The binder, a nanobody, covers a patch of strands and adjoining loops on a GFA family protein from Ciceribacter. The strands present leucine, tyrosine and methionine side chains alongside a lysine, and the surface extends to several charged residues and the target's proline-rich C-terminal tail.

Target sequence: MPSNDELPQERRLRGGCMCEAVTYEVADNFLYAINCHCSKCRRTTGSAFKPIAGVAVEDFEVTAGTDNLFRHGDPDGIHDMHCRTCGSLVYSWIAERGTVKVHVPMGTLMDAPSIRPAMHIFVGSKAPWFEITDDLPQYVSFPP

Starting nanobody: EVQLVESGGGLVQAGGSLRLSCVASGITLSRYEMAWYRQPPGNERDWVATITRGSTSYADSVKGRFTVSRDNAKNTLYLQMNSLEPEDTATYYCWDWANAIWGQGTLVTVSS

Folding the sequences together gives this model.
């Protein structure tokens, strides 16, 4: 397929951890956005759910503080990257089915993304003290 | 409003080929993760193939026989199905992860 001469220049969004020791940039060209209610997402964020924006690896770059990242999980598979200083979950590395993607916790974005969450997943593990009040589709686990 | 419309299904003999189309409106489908699913008669929907900007992936049962692709100029997702087998008989759906939208489906029947 002939490529476009250049893709339109996407906005570059800034993000980072609470203390800003770790910062990143990401193209405003997300593959999807999802609210994940699984117990791991709740516990790693300390929140009722994790709002995730998925992005291609080439669209995501840590811009400062690489040496301040702490990895939790499978280094060759799925893992979370936290700031060692403040504990913020900065991004997740999703290597599965022969592909790699980055999941950005949307709360770490400093600039507003153009995409919004389109669904709730793993609502079978939803916090019992939280009520979903939007009209988005809800899935007990993953969409079929 | 976002819509996905599948077409290209039909009756085909085992060993034959079909190409399914999924035309998107209201989105630029080249930006998003898209997938094909299928629902065999009397069964749940099964994942078939996924396409992202950088890669494709396939269920083991279709690997080497099916190819997912897209044509950005036509805003269309394709599923090329070769070496069809009777167990490929199903209604095929395209899925848009960004908007949580299914198409209406297109029926593929593979006769022995």
């Amino acid at each position: 397929m002939p490529s476009n001469d250049e893709l339109p220049q996407e906005r570059r969004l800034r993000g980072g951890c609470m203390c800003e020791a770790v910062t990143y940039e990401v193209a405003d060209n997300f593959l999807y956005a999802i609210n994940c209610h699984c117990s791991k997402c709740r516990r790693t964020t300390g929140s009722a759910f994790k709002p995730i924006a998925g992005v291609a690896v080439e669209d995501f770059e840590v811009t400062a503080g690489t040496d301040n990242l702490f990895r939790h999980g499978d280094p060759d598979g799925i893992h979370d990257m936290h700031c060692r200083t403040c504990g913020s979950l900065v991004y997740s590395w999703i290597a599965e089915r022969g592909t790699v993607k980055v999941h950005v916790p949307m709360g770490t974005l400093m600039d507003a993304p153009s995409i919004r969450p389109a669904m709730h997943i793993f609502v079978g593990s939803k916090a019992p003290w939280f009520e979903i009040t939007d009209d988005l589709p809800q899935y007990v686990s993953f969409p079929p | 409003e976002v819509q996905l419309v599948e077409s290209g299904g039909g009756l085909v003999q085992a060993g034959g080929s079909l190409r399914l189309s999924c035309v998107a409106s209201g989105i630029t489908l080249s930006r998003y993760e898209m997938a094909w699913y299928r629902q065999p008669p009397g069964n749940e929907r099964d994942w078939v193939a996924t396409i992202t900007r950088g890669s494709t992936s396939y269920a083991d049962s279709v690997k080497g026989r099916f190819t997912v692709s897209r044509d950005n100029a036509k805003n269309t997702l394709y599923l090329q199905m070769n070496s069809l087998e009777p167990e490929d008989t199903a209604t095929y759906y395209c899925w848009d992860w960004a908007n949580a939208i299914w198409g209406q489906g297109t029926l593929v029947t593979v006769s022995s």

Residues are numbered sequentially along each chain, with no antibody numbering scheme. All structures and effects on binding described here are computed, and would need experiments to confirm them. Each mutant is built on and compared with the reference, the best design up to that point.

## Mutant 1: Ser30Glu

Ser30Glu, in CDR1, is predicted to destabilize the complex. The serine has no consistent contact with the target, and the mutant cannot be placed reliably, so the contacts offer no explanation. The starting design remains the reference.

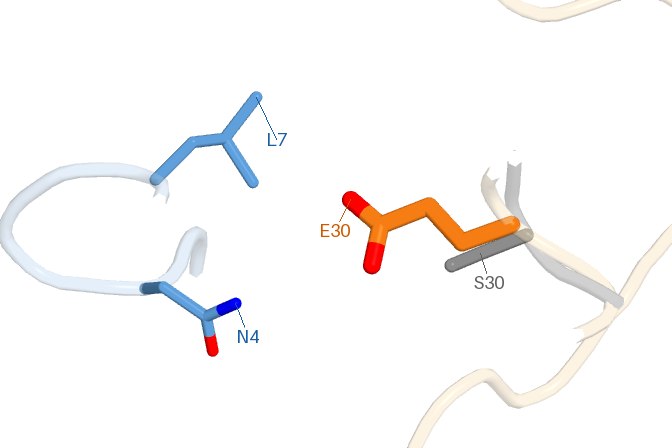
Ser30Glu is overlaid on the reference pose near target Asn4 and Leu7, with the old side chain gray, the new one orange and target residues blue. Dashes in these pictures mark polar contacts in a single prediction; a bond that most other predictions lack is treated as absent in the text.

## Mutant 2: Trp97Val

Trp97Val, in CDR3, comes out behind in the prediction. The tryptophan lies against a hydrophobic surface formed by target Tyr32, Ile34, Met119, Phe142 and Pro143. The mutant's binding mode is uncertain, but valine is probably too small to span what the indole ring covers.

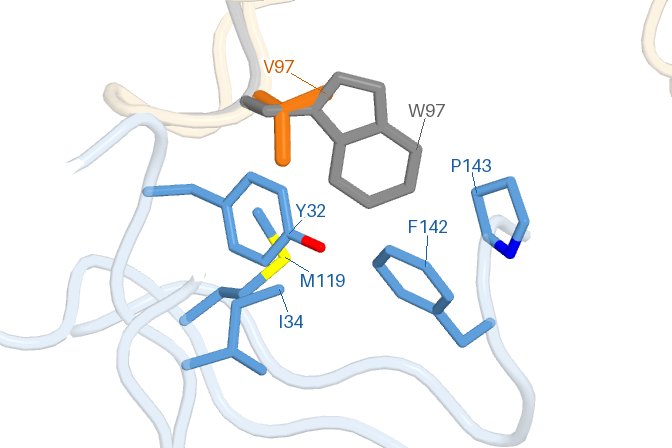
Trp97Val is shown with target Tyr32, Ile34, Met119, Phe142 and Pro143.

## Mutant 3: Tyr32Phe/Ala98Asp

Together, Tyr32Phe/Ala98Asp are predicted to destabilize the complex. The binder's Tyr32, in CDR1, only grazes target Phe30 and Leu31, while Ala98 in CDR3 sits at the edge of contact with target Leu31, Tyr32, Ile115 and Ala118. A carboxylate could be costly in such nonpolar surroundings, but no dependable pose emerges, and its effect cannot be separated from the loss of the tyrosine hydroxyl.

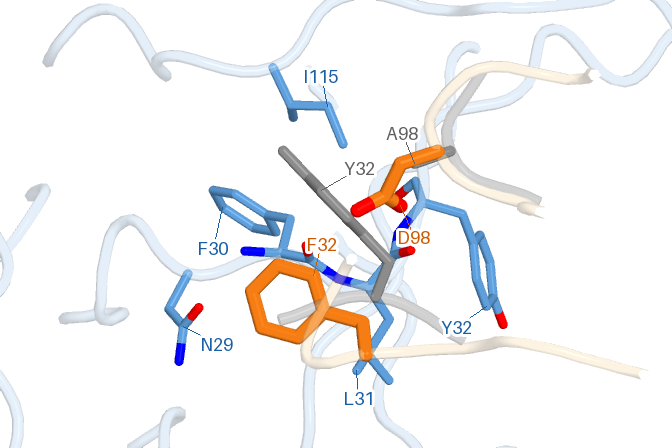
Tyr32Phe/Ala98Asp is overlaid on the reference pose beside target Phe30, Leu31, Tyr32 and Ile115.

## Mutant 4: Ala98Val

Ala98Val falls far behind in the prediction. Alanine's light contact with the target might suggest room to grow, yet with valine the nanobody has no well-defined placement. The site may be too tight for a branched side chain, or the loop may not tolerate one.

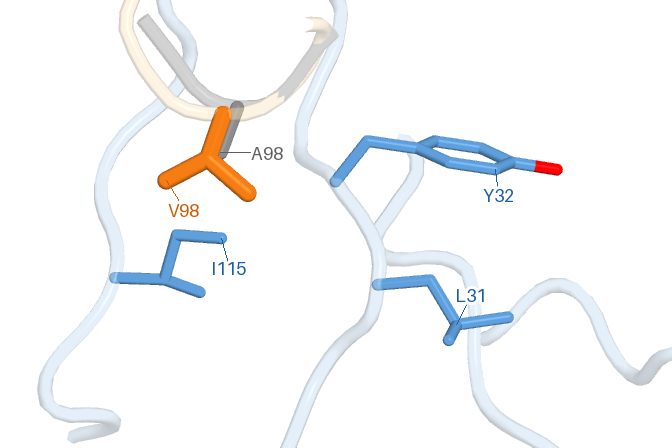
Ala98Val is shown with target Leu31, Tyr32 and Ile115.

## Mutant 5: Tyr32Trp

Enlarging the binder's ring with Tyr32Trp is predicted to destabilize the complex. Tyrosine skims target Phe30 and Leu31, and the bulkier indole may fit this part of CDR1 less well, although the modelled arrangement is too uncertain to tell.

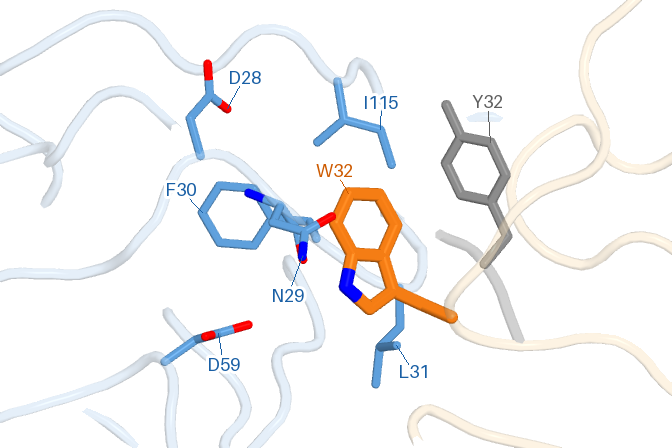
Tyr32Trp is superimposed on the reference pose near target Asn29, Phe30, Leu31 and Ile115.

## Mutant 6: Tyr32Leu/Asn99Phe

The prediction puts Tyr32Leu/Asn99Phe behind the reference. Both original side chains are peripheral, with binder Tyr32 near target Phe30 and Leu31, and Asn99 of CDR3 just reaching target Ala118. Making them more hydrophobic yields no convincing pose, and neither substitution can be blamed individually.

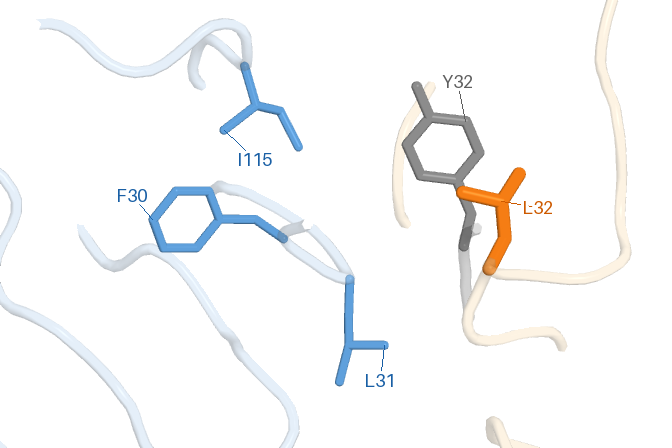
Tyr32Leu is shown with target Phe30, Leu31 and Ile115.

## Mutant 7: Trp97Ile

Trp97Ile is predicted to destabilize the complex severely. Like valine, isoleucine keeps the position hydrophobic but leaves the nanobody's placement unresolved. The surface around target Tyr32, Met119 and Pro143 seems to call for a broad, flat ring, which neither branched side chain supplies.

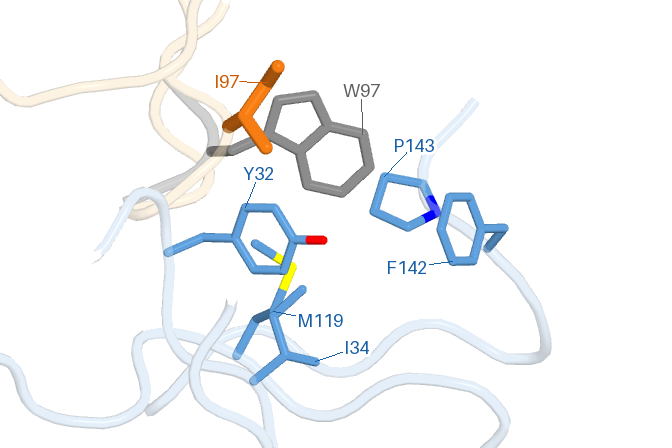
Trp97Ile is overlaid on the reference pose among target Tyr32, Ile34, Met119, Phe142 and Pro143.

## Mutant 8: Asn99Leu

With Asn99Leu, the design comes out far behind in the prediction. Asparagine's glancing contact with target Ala118 does not explain so large an effect, and there is no trustworthy mutant pose to inspect. Asparagine often supports turns, so it may help shape CDR3.

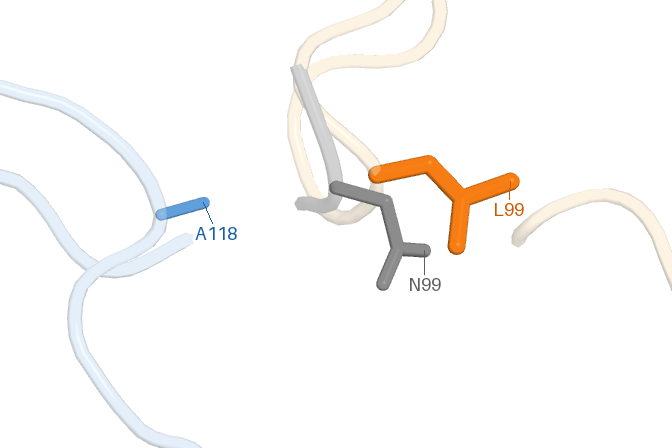
Asn99Leu is shown beside target Ala118.

## Mutant 9: Ser30Glu/Thr52Phe

Ser30Glu/Thr52Phe is predicted to stabilize the complex greatly. Thr52 in CDR2 has no lasting contact with the target, whereas phenylalanine rests against target Leu31, Thr99 and Lys101. A ring suits this spot, since threonine's methyl group and lysine's aliphatic stem can extend the nonpolar surface of the leucine. Glu30, like the serine before it, finds no steady partner, and binder Trp97 loses its contact with target Phe142.

Because Ser30Glu alone comes out behind, the gain points to Phe52, though whether Glu30 helps in its company is unknown. Both substitutions pass into the new reference.

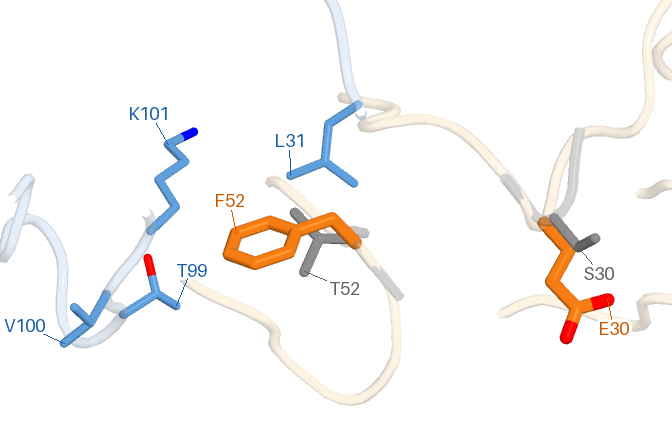
Ser30Glu/Thr52Phe is shown with target Leu31, Thr99, Val100 and Lys101.

## Mutant 10: Ser57Gly

Ser57Gly, in CDR2, lands far behind the new reference in the prediction. The serine sits against target Arg97. Glycine removes that side chain and may loosen the backbone, though the mutant's position on the target is unclear.

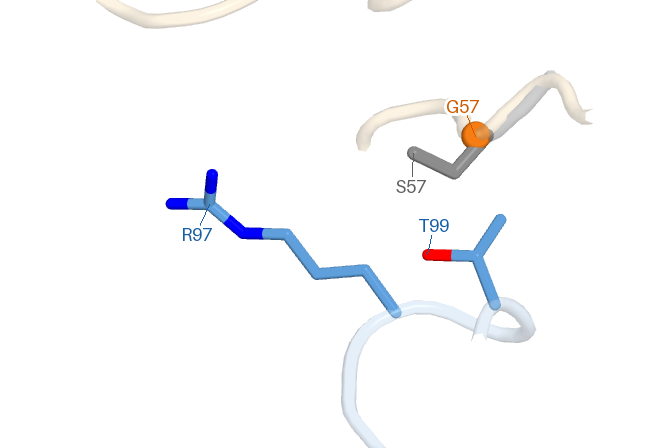
Ser57Gly is superimposed on the reference pose beside target Arg97 and Thr99.

## Mutant 11: Ser57Ala

Ser57Ala is predicted to destabilize the complex markedly. Alanine lacks glycine's flexibility and still gives no reliable pose. Both substitutions remove the hydroxyl, which suggests that this polar group matters, either next to target Arg97 or within CDR2 itself.

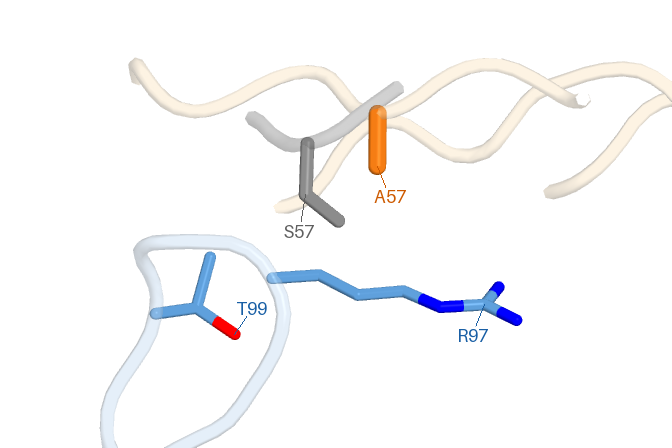
Ser57Ala is shown with target Arg97 and Thr99.

## Mutant 12: Phe52Ile/Arg53Glu

Phe52Ile/Arg53Glu comes out far behind in the prediction. In the reference, Arg53 of CDR2 forms a salt bridge with target Asp59 and a hydrogen bond to the backbone of target Asn29. Glutamate would be expected to repel the aspartate, while isoleucine removes the ring lying on target Leu31, Thr99 and Lys101. Either could be responsible, and the mutant cannot be positioned with confidence.

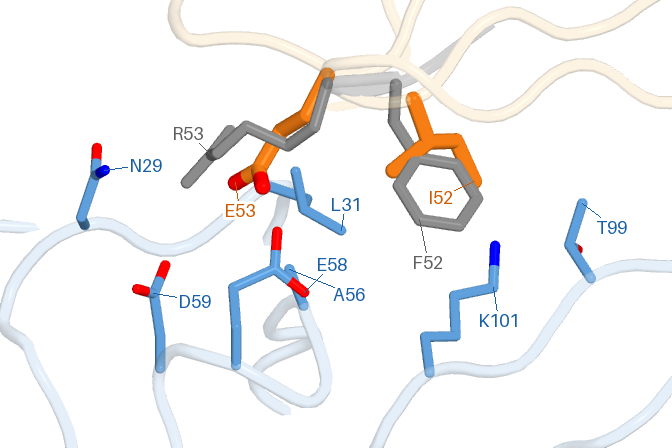
Phe52Ile/Arg53Glu is overlaid on the reference pose near target Asn29, Leu31, Asp59, Thr99 and Lys101.

## Mutant 13: Phe52Leu/Trp97Lys

The pair Phe52Leu/Trp97Lys is predicted to destabilize the complex strongly. Leu52 keeps contact with target Leu31 but no longer reaches Thr99 or Lys101. Lys97 runs along target Tyr32, Ile34 and Phe142, giving up Met119 and Pro143 and bringing its positive charge close to target Lys101.

Elsewhere, binder Tyr37 and Ser57 gain hydrogen bonds to the target backbone and Ala98 settles against target Tyr32, while binder Glu33 and Ser55 lose their packing on target Tyr32 and Thr99, respectively. Lost aromatic surface and charge repulsion plausibly outweigh the gains, though each substitution's share is unknown.

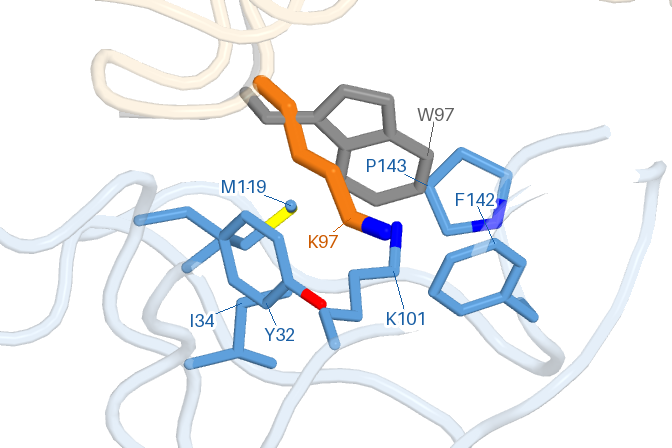
Trp97Lys is shown with target Tyr32, Ile34, Lys101, Met119, Phe142 and Pro143.

## Mutant 14: Ala100Trp

The prediction places Ala100Trp far behind the reference. This CDR3 alanine already fits against target Ala118 and Met119. No clear binding mode emerges with tryptophan, probably because an indole cannot be accommodated in the space of a methyl group.

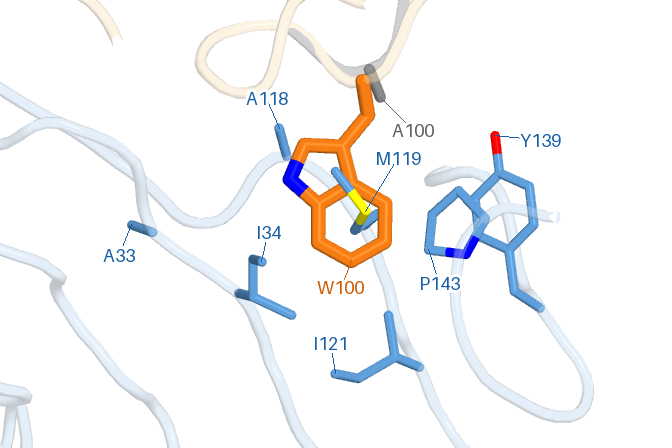
Ala100Trp is superimposed on the reference pose among target Ile34, Ala118, Met119, Ile121, Tyr139 and Pro143.

## Mutant 15: Phe52Glu/Ala98Arg

Phe52Glu/Ala98Arg is predicted to destabilize the complex substantially. Glutamate could in principle pair with target Lys101, but it sacrifices the ring covering target Leu31 and Thr99. Arginine brings bulk and charge to a site where even valine fares poorly. With the pose in doubt, these remain possible causes that cannot be told apart.

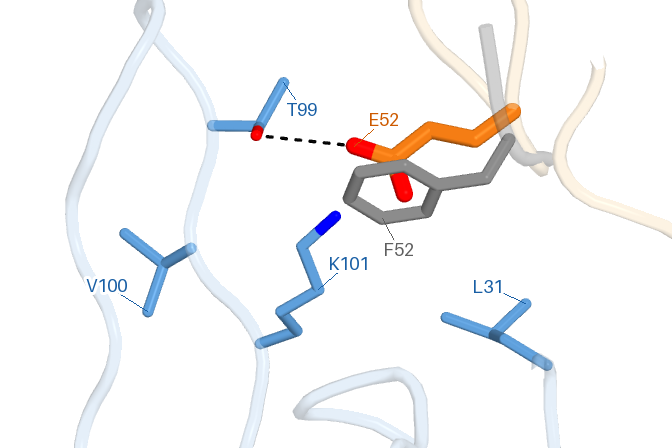
Phe52Glu is shown with target Leu31, Thr99, Val100 and Lys101.

## Mutant 16: Glu33Gln

Glu33Gln, in CDR1, comes out ahead in the prediction. Glutamate lies against target Tyr32 and forms a salt bridge with target Lys101. Glutamine keeps the tyrosine contact and hydrogen bonds to the lysine, and its backbone now makes a hydrogen bond with the backbone of target Leu31. A neutral amide is cheaper to remove from water than a carboxylate, which, with the added bond, may more than repay the lost salt bridge. Gln33 joins the reference.

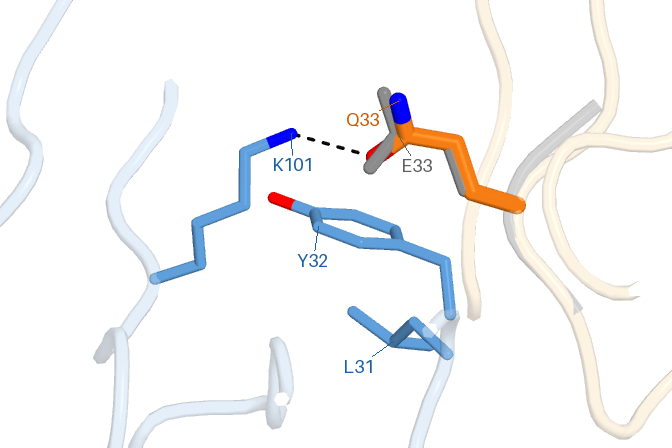
Glu33Gln is shown with target Leu31, Tyr32 and Lys101.

## Mutant 17: Tyr32Asn

Tyr32Asn in the binder is predicted to destabilize the complex. In the current reference the tyrosine rests on target Leu31, which the shorter asparagine hardly reaches. Binder Arg31 gains packing against target Asn29, but Arg53 loses its hydrogen bond to that residue's backbone, and binder Arg45 loses contact with target Pro144. The tyrosine may therefore help seat the nanobody as a whole, and it is retained.

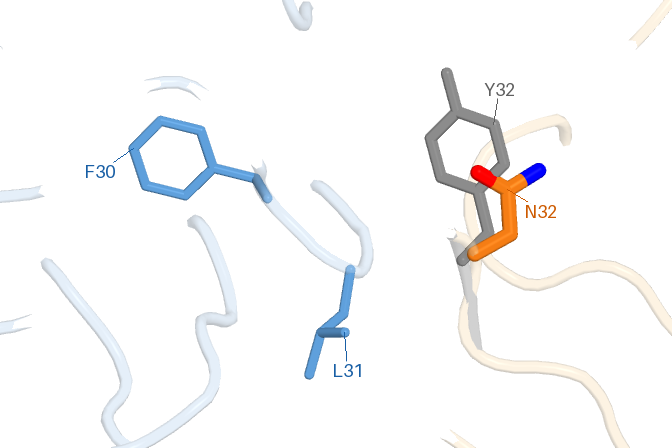
Tyr32Asn is shown with target Phe30 and Leu31.

## Mutant 18: Trp95Phe

Trp95Phe, in CDR3, is predicted to stabilize the complex. Phenylalanine meets target Met119 and Pro143 just as tryptophan does. Elsewhere, the binder's framework Trp102 gains a hydrogen bond to target Tyr139, while Trp97 loses contact with target Ile34. The smaller ring may preserve the useful packing while letting its neighbours settle more favorably. This mutant becomes the reference.

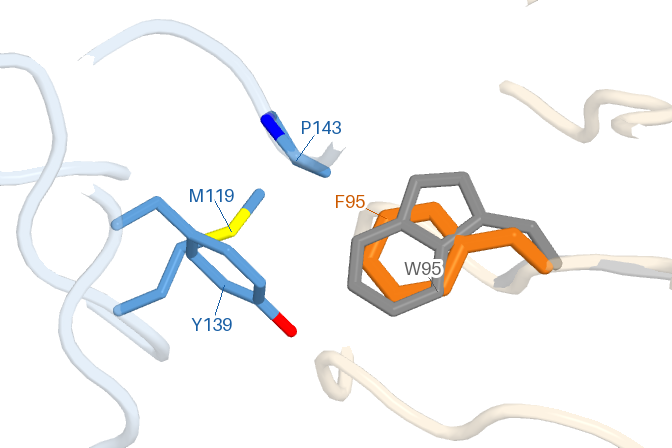
Trp95Phe is shown with target Met119, Tyr139 and Pro143.

## The final design

The best design overall carries Ser30Glu/Glu33Gln/Thr52Phe/Trp95Phe. It comes out far ahead of the starting nanobody in the prediction, with a confidently modelled interface.

Final nanobody: EVQLVESGGGLVQAGGSLRLSCVASGITLERYQMAWYRQPPGNERDWVATIFRGSTSYADSVKGRFTVSRDNAKNTLYLQMNSLEPEDTATYYCFDWANAIWGQGTLVTVSS

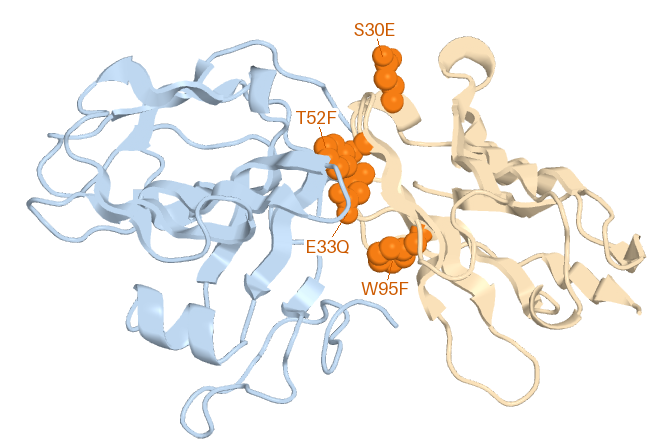
The final complex is shown with the target pale blue, the binder pale orange and the side chains that differ from the start as orange spheres.

## What this target wants from a binder

The predictions favor aromatic rings on two patches. Binder Phe52 covers target Leu31, Thr99 and Lys101, while binder Phe95 and Trp97 share target Met119 and Pro143, with Trp97 extending to target Tyr32. Ring size is specific to each site: phenylalanine is preferred to tryptophan at binder position 95, and tyrosine is the best residue tried at position 32.

Among polar contacts, they favor a neutral Gln33 facing target Lys101, and retain Arg53 opposite target Asp59 and Ser57 beside target Arg97. The binder's framework Tyr37, Arg45 and Trp102 meet target Pro144, and Trp47 meets target Arg97, although none of these framework positions is varied. Glu30 has no demonstrated benefit of its own.

The predictions argue against replacing binder Trp97 with a branched aliphatic residue, enlarging Ala98 or Ala100, removing the Ser57 hydroxyl, or making Asn99 hydrophobic. Like charges near target Asp59 or Lys101 also look unfavorable, though that evidence comes only from paired substitutions.